Target, fumarate hydratase from Enterobacterales (possibly a single domain): MDTDDQRREQVDQEVGCAVRRLIEENKAIDRDHLVAMLQLIQRDEAGTPREAALAAAAQLVALGK

Starting antibody Fv: VH: QVQLVQSGAEVKKPGSSVKVSCKASGGTFGFYLIGWVRQAPGQGLEWMGVIAPSYDVTDYPQRFQGRVTITADESTATAYMELRSLRSDDTAVYYCARLDIDFDTNTQSAYWGQGTLVTVSS VL: DIQMTQSPSSLSASVGDRVTITCRASDMIYRFLNWYQHKPGEAPKLLIYSADTLHTGVPSRFSGSGSGTDFTLTINNLQPEDFATYYCQQDYDYPSSFGGGTKVEIK

Predicted starting complex, target first:
């Protein structure tokens, strides 16, 4: 598995994590809730290895419709 | 450090199309976007659209929908913006911009091409 | 689509001054707000991303603040090289959009 595949997997995992968090909080699963959740987790993870993947996940979901 | 080099200036007639290239040298592994921005004389910056090359996802403003196509070829590290049905008010400097998210440093970087002047006149 | 309203459209200031530029989004953009500096004949230069994070190499006299819909760029101790046009940009709700710009001129 090359580095690009690993980075894509990290991004996909963070999207999945945010979806799980919305479910646990009984919130709607839509673009706006998902972006907000990813940004919230990103702030909690500032300075950790997850920060960049969370930022990328938020940008990717923001491009969605 | 990433450098973006754009294709040269073009003079076009109304009704024609233009395709501007943007070649990157260098780059980081991770997430990146290629956006296109233009500035007409005496005007501010105007967003034209974006591609996320690794995901093959594009987005365009409604005013350009149907007239603009943004593509990327990762094997040559080159992005393209094609604007069709040119009008005189499409005269502008066109920029490509690359936003990199670096997974190793947890930083974001923006790189801009030098700009491509497109003049549309009869 | 999200419109960005920037104020003032222009301002005059002296070297050493503190200037403040504001940007308001027409809807929630959380912290997806970038600030750019643009000088004639040059490409735009990223100053701040994510509302308050200083881009690498940007002097610390630049700072950003805000979240939600209201954002501020502050330039302390204005220097001769800071006379330029400044733009805010949202990248939360695509298509992205820029504010109208703020031209900072020497008094």

The site was mostly helical, with residues numbered sequentially along each chain. The heavy chain covered target R7 and R8, an alanine-rich patch (A52, A53, A55, A56) and L60. The light chain met target R31, D32, V35 and A62, and both chains reached Q59 and K65. None of these antibodies was made or assayed, so every structure and binding effect here is a prediction.

## Candidate 1: heavy-chain 103, light-chain 92

Heavy-chain F103L with light-chain Y92D made predicted affinity fall sharply. In CDR-H3, F103 had lain against target R7, Q10, V11 and the alanine patch. In CDR-L3, Y92 had hydrogen-bonded to target D32 and touched V35. The mutant could not be placed reliably, so its contacts were unknown. Leucine offers less surface than phenylalanine, and aspartate might repel D32, but either mutation could have been responsible. The start remained the running best.

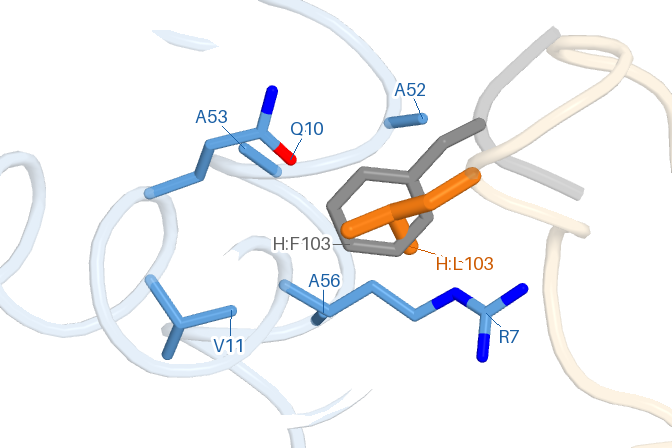
Heavy-chain F103L near target R7, V11 and A52, with the old side chain gray, the new one orange and target residues blue. The close-ups each come from a single predicted structure, whose polar contacts are dashed; some don't hold up in repeat predictions, and the text doesn't count them.

## Candidate 2: heavy-chain 29 and 108

With heavy-chain F29Y/Q108W, the modelled interaction got stronger. Q108 in CDR-H3 had only grazed target A55, whereas tryptophan covered A55, A56 and Q59, and heavy-chain I101 and F103 gave up A56. Alanines leave a shallow, nonpolar surface that a broad ring can cover well. In CDR-H1, position 29 traded contact with target T3 for a faint one with D4. Heavy-chain N106 also gained a hydrogen bond to target E51, and the light-chain D91 backbone gained one to Q59. The tryptophan seemed the likelier contributor, though it was not added alone. Both mutations were carried forward.

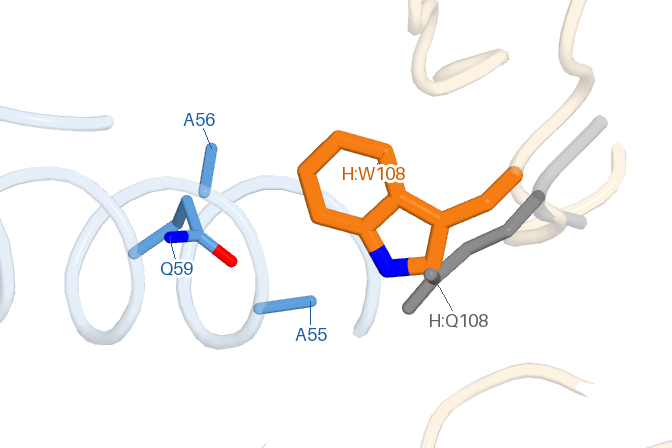
Heavy-chain Q108W beside target A55, A56 and Q59.

## Candidate 3: heavy-chain 30 and 103

Predicted affinity decreased with heavy-chain G30L/F103Y. Leucine in CDR-H1 made fuller contact with target D4 and R7 than glycine had, and tyrosine kept the contacts of F103 with R7, A52 and A53. Heavy-chain Y55, however, lost target R8. Leucine may have suited its charged neighbors poorly, or the added hydroxyl may have been awkward near the alanines. Neither mutation was kept.

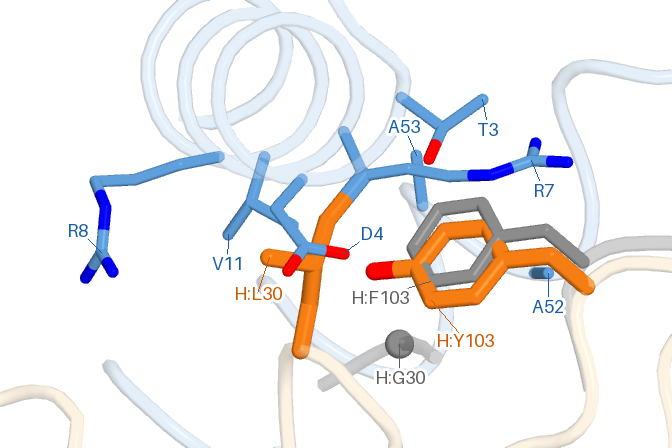
Heavy-chain G30L/F103Y with target D4, R7, A52 and A53.

## Candidate 4: heavy-chain 106, light-chain 92

Combining heavy-chain N106V with light-chain Y92M gave a weaker modelled interaction. N106 in CDR-H3 had hydrogen-bonded to target E51 and the A52 backbone; valine touched both residues without those bonds. Y92 had hydrogen-bonded to target R31 and D32 and touched V35 and A62, while methionine retained only V35. Losing polar groups that had partners plausibly explained the decline, though the two costs could not be separated. The running best stood.

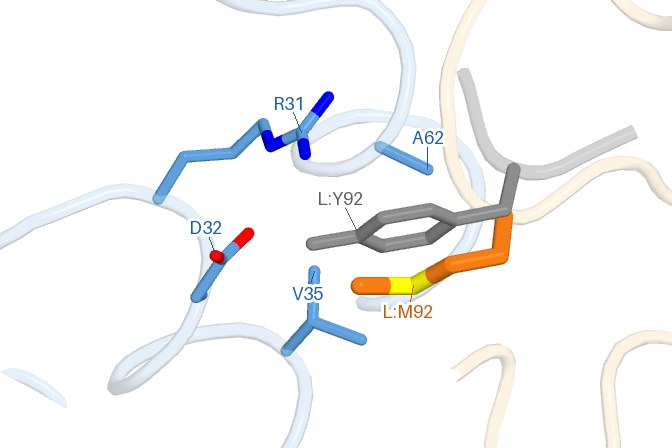
Light-chain Y92M with target R31, D32, V35 and A62.

## Candidate 5: heavy-chain 29, light-chain 30

Heavy-chain Y29S with light-chain Y30A raised predicted affinity. Both tyrosines had been peripheral, the first brushing target D4 and the second, in CDR-L1, brushing D32 and Q39. Serine still skimmed D4 and alanine Q39, while light-chain Y92 lost some contact with target R31. No new contact accounted for the gain, although trimming bulky, little-used rings may have eased the fit. This became the running best.

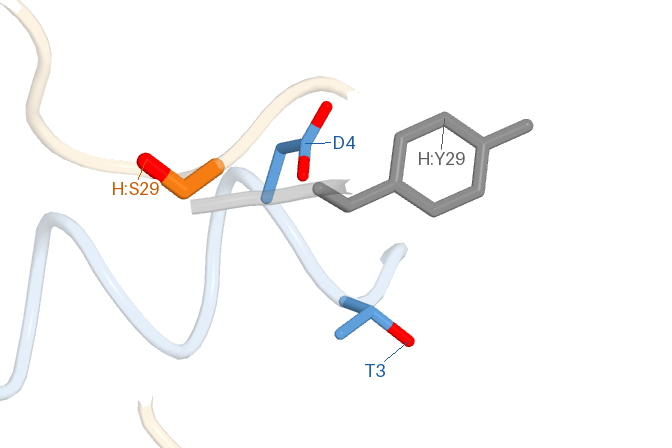
Heavy-chain Y29S near target T3 and D4.

## Candidate 6: heavy-chain 55, light-chain 92

Predicted affinity was far lower for heavy-chain Y55I with light-chain Y92D. In CDR-H2, Y55 had rested against target R8, D12 and L60 and hydrogen-bonded to D12, a bond isoleucine cannot supply. Y92 had engaged target D32 and V35. As in candidate 1, no dependable binding arrangement emerged. The shared Y92D cast suspicion on an acid near D32, but each candidate had also removed another interface ring. Both mutations were discarded.

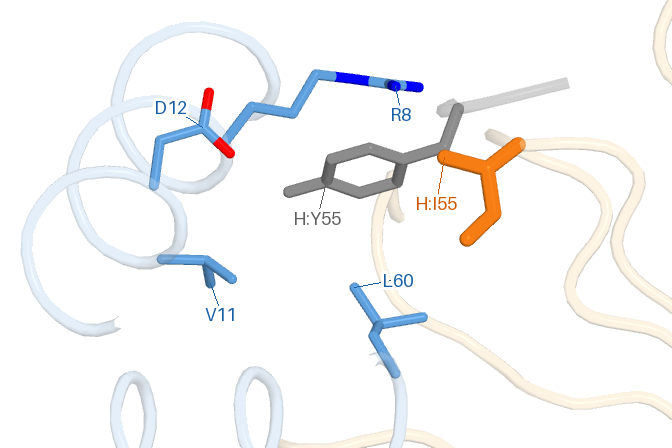
Heavy-chain Y55I near target R8, D12 and L60.

## Candidate 7: heavy-chain 57

On its own, heavy-chain V57L increased predicted affinity. This CDR-H2 position touched target L63 before and after, and light-chain Y92 regained contact with target R31. Leucine reaches farther than valine and probably fitted more snugly against the hydrophobic L63. The mutation joined the running best.

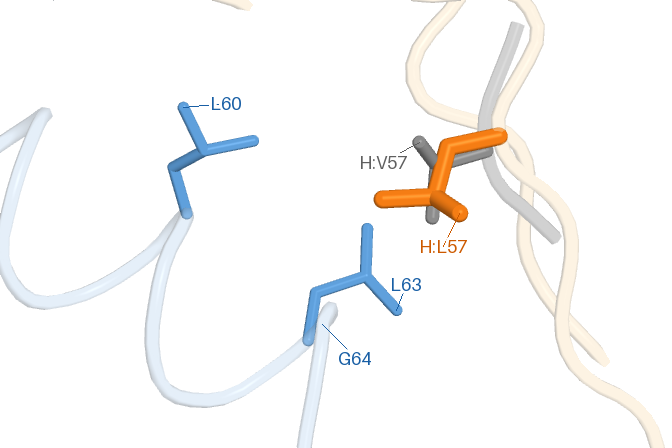
Heavy-chain V57L beside target L60, L63 and G64.

## Candidate 8: heavy-chain 52 and 106

The modelled interaction weakened with heavy-chain A52N/N106G. In CDR-H2, alanine had just reached target L63, and asparagine lay loosely near L60 and L63, hydrophobic neighbors for a polar amide. Glycine at 106 lost the hydrogen bonds to target E51 and the A52 backbone, leaving only a faint touch on A52. That echoed candidate 4, though again a second mutation clouded the cause. The running best was unchanged.

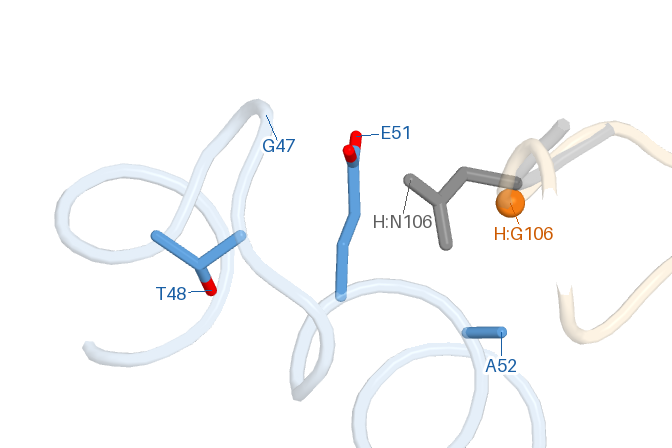
Heavy-chain N106G with target T48, E51 and A52.

## Candidate 9: heavy-chain 56 and 108

Heavy-chain D56G/W108Y lowered predicted affinity greatly. Position 56 in CDR-H2 had no lasting target contact with either side chain. Tyrosine at 108 failed to hold target A55, A56 or Q59, suggesting that a smaller ring could not stand in for tryptophan. Heavy-chain I101 picked up A55 and A56, while Y55 lost contact with target D12. Glycine might also have loosened its loop. The pair was dropped.

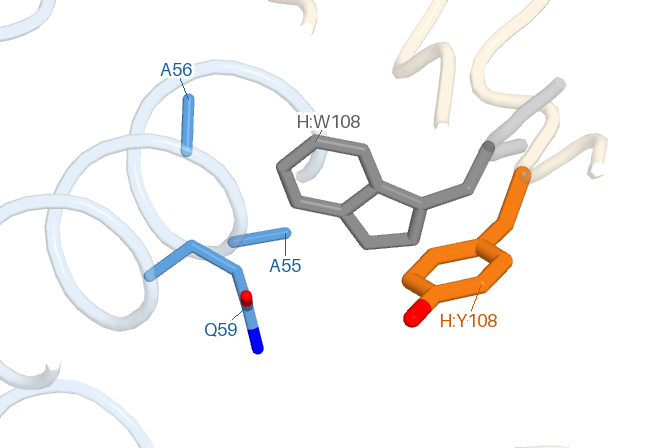
Heavy-chain W108Y with target A55, A56 and Q59.

## Candidate 10: heavy-chain 106

Heavy-chain N106Q left predicted affinity about the same. Glutamine lost the hydrogen bond to target E51 but kept the one to the A52 backbone, stayed against both residues and reached P49. Heavy-chain S29 also gained a hydrogen bond to target D4. The E51 bond therefore looked replaceable, while the backbone bond, absent with valine and glycine, may have mattered more. The running best retained N106.

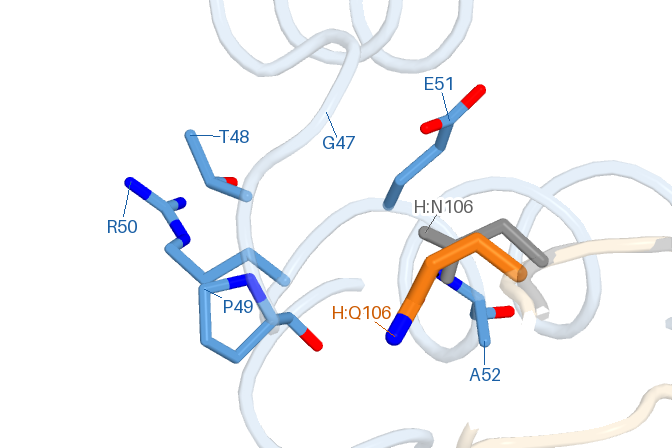
Heavy-chain N106Q beside target P49, E51 and A52.

## Candidate 11: heavy-chain 29 and 108

Predicted affinity fell steeply with heavy-chain S29F/W108Y. Serine had only skimmed target D4 and R7, whereas phenylalanine spread over T3, Q6, R7 and Q10. Tyrosine at 108, however, kept just a trace of contact with target Q59, and heavy-chain Y55 lost its hydrogen bond to D12. Extra contact at the polar rim evidently did not offset the losses elsewhere, and the running best stayed.

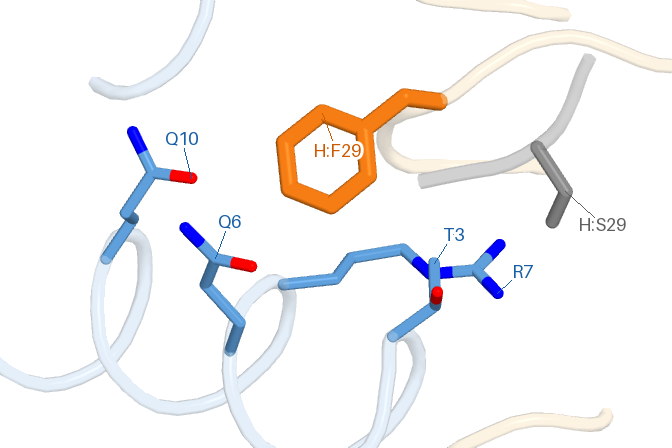
Heavy-chain S29F near target T3, Q6, R7 and Q10, with the old binder laid onto the new pose.

## Candidate 12: heavy-chain 29 and 58

For heavy-chain S29F/T58I, the modelled interaction was much weaker. Phenylalanine pressed against target D4 and R7, while position 58 in CDR-H2 stayed clear of the target before and after. Heavy-chain Y55 lost contact with target D12, and N106 exchanged its hydrogen bond to E51 for one to the T48 backbone. A bulky residue at 29 may have disturbed the fit, consistent with candidate 5, but an indirect effect of T58I remained possible. Neither was adopted.

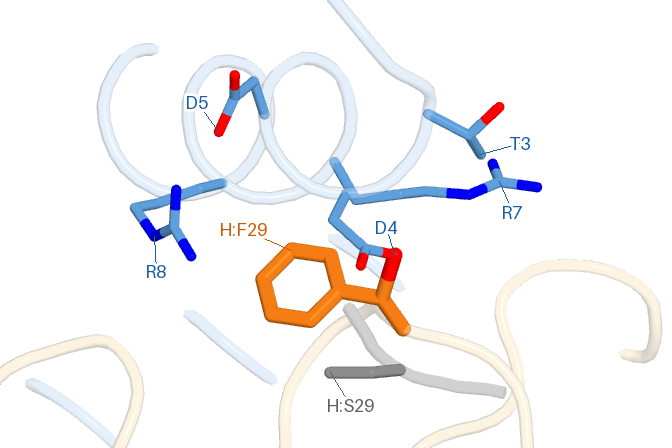
Heavy-chain S29F beside target D4 and R7.

## Candidate 13: heavy-chain 108

The single mutation heavy-chain W108T caused a large decrease in predicted affinity. Threonine made no steady contact where tryptophan had covered target A55, A56 and Q59. Heavy-chain I101 took up the alanines and L33 reached Q59, but these were apparently poor substitutes, and Y55 again lost contact with target D12. This isolated the importance of W108, which was retained. Together with glutamine and tyrosine, threonine suggested that the patch needed the full breadth of the indole ring.

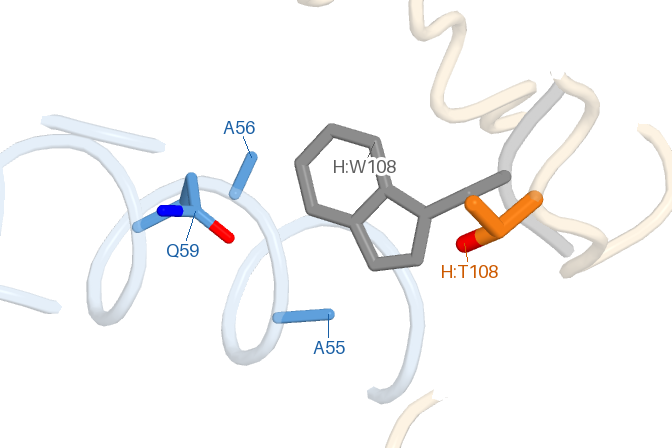
Heavy-chain W108T with target A55, A56 and Q59.

## Candidate 14: heavy-chain 28, light-chain 91

Heavy-chain T28S with light-chain D91P gave lower predicted affinity. Position 28 in CDR-H1 remained marginal, near target R7 and now D4, and proline in CDR-L3 preserved the backbone hydrogen bond to target Q59. The contacts did not explain the decline, although proline may have strained the loop. The running best held.

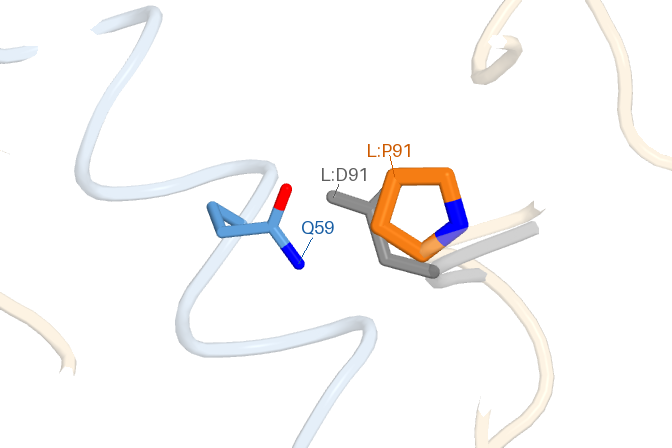
Light-chain D91P beside target Q59.

## Candidate 15: heavy-chain 102

With heavy-chain D102W, predicted affinity fell a long way. Both side chains scarcely reached target A52, so the large ring found no surface of its own. Meanwhile, heavy-chain W108 lost target A56, I101 gained A55 and A56, and Y55 lost contact with D12. The mutation may have reshaped CDR-H3 and unsettled its neighbors. It was not kept.

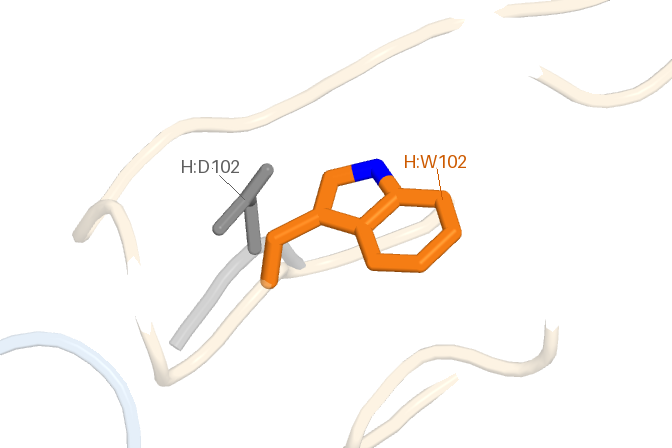
Heavy-chain D102W, with no target residue close enough to be drawn.

## The resulting antibody

The overall best was candidate 7: VH: QVQLVQSGAEVKKPGSSVKVSCKASGGTSGFYLIGWVRQAPGQGLEWMGVIAPSYDLTDYPQRFQGRVTITADESTATAYMELRSLRSDDTAVYYCARLDIDFDTNTWSAYWGQGTLVTVSS VL: DIQMTQSPSSLSASVGDRVTITCRASDMIARFLNWYQHKPGEAPKLLIYSADTLHTGVPSRFSGSGSGTDFTLTINNLQPEDFATYYCQQDYDYPSSFGGGTKVEIK

It carried heavy-chain F29S/V57L/Q108W and light-chain Y30A. Its predicted affinity was far higher than that of the start, and its interface was modelled with confidence.

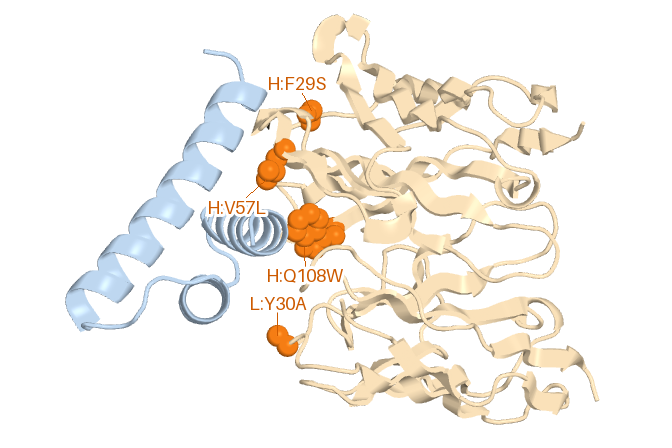
The final complex, with the target pale blue, the binder pale orange and side chains that differ from the start as orange spheres.

The predictions favored tryptophan at heavy-chain 108 over target A55, A56 and Q59, and leucine at heavy-chain 57 against L63, the two preferences backed by single mutations. Heavy-chain 106 accepted either asparagine or glutamine, amides able to hydrogen-bond to the target A52 backbone. Paired mutations gave less direct support for keeping heavy-chain F103 against target R7, A52 and A53, and for tyrosines at heavy-chain 55 and light-chain 92, which combined ring contact with hydrogen bonds to target D12 and D32.

Other contacts persisted without being varied. The rings of heavy-chain F31 and light-chain F32 and Y94 surrounded target Q59, while heavy-chain D59 and light-chain D93 formed salt bridges with target K65 and R31, respectively.

At the rim, the predictions leaned toward small side chains at heavy-chain 29 and light-chain 30. They argued against shrinking heavy-chain 108 or placing tryptophan at 102 and, less certainly, against removing the amide at heavy-chain 106 or putting an acid at light-chain 92.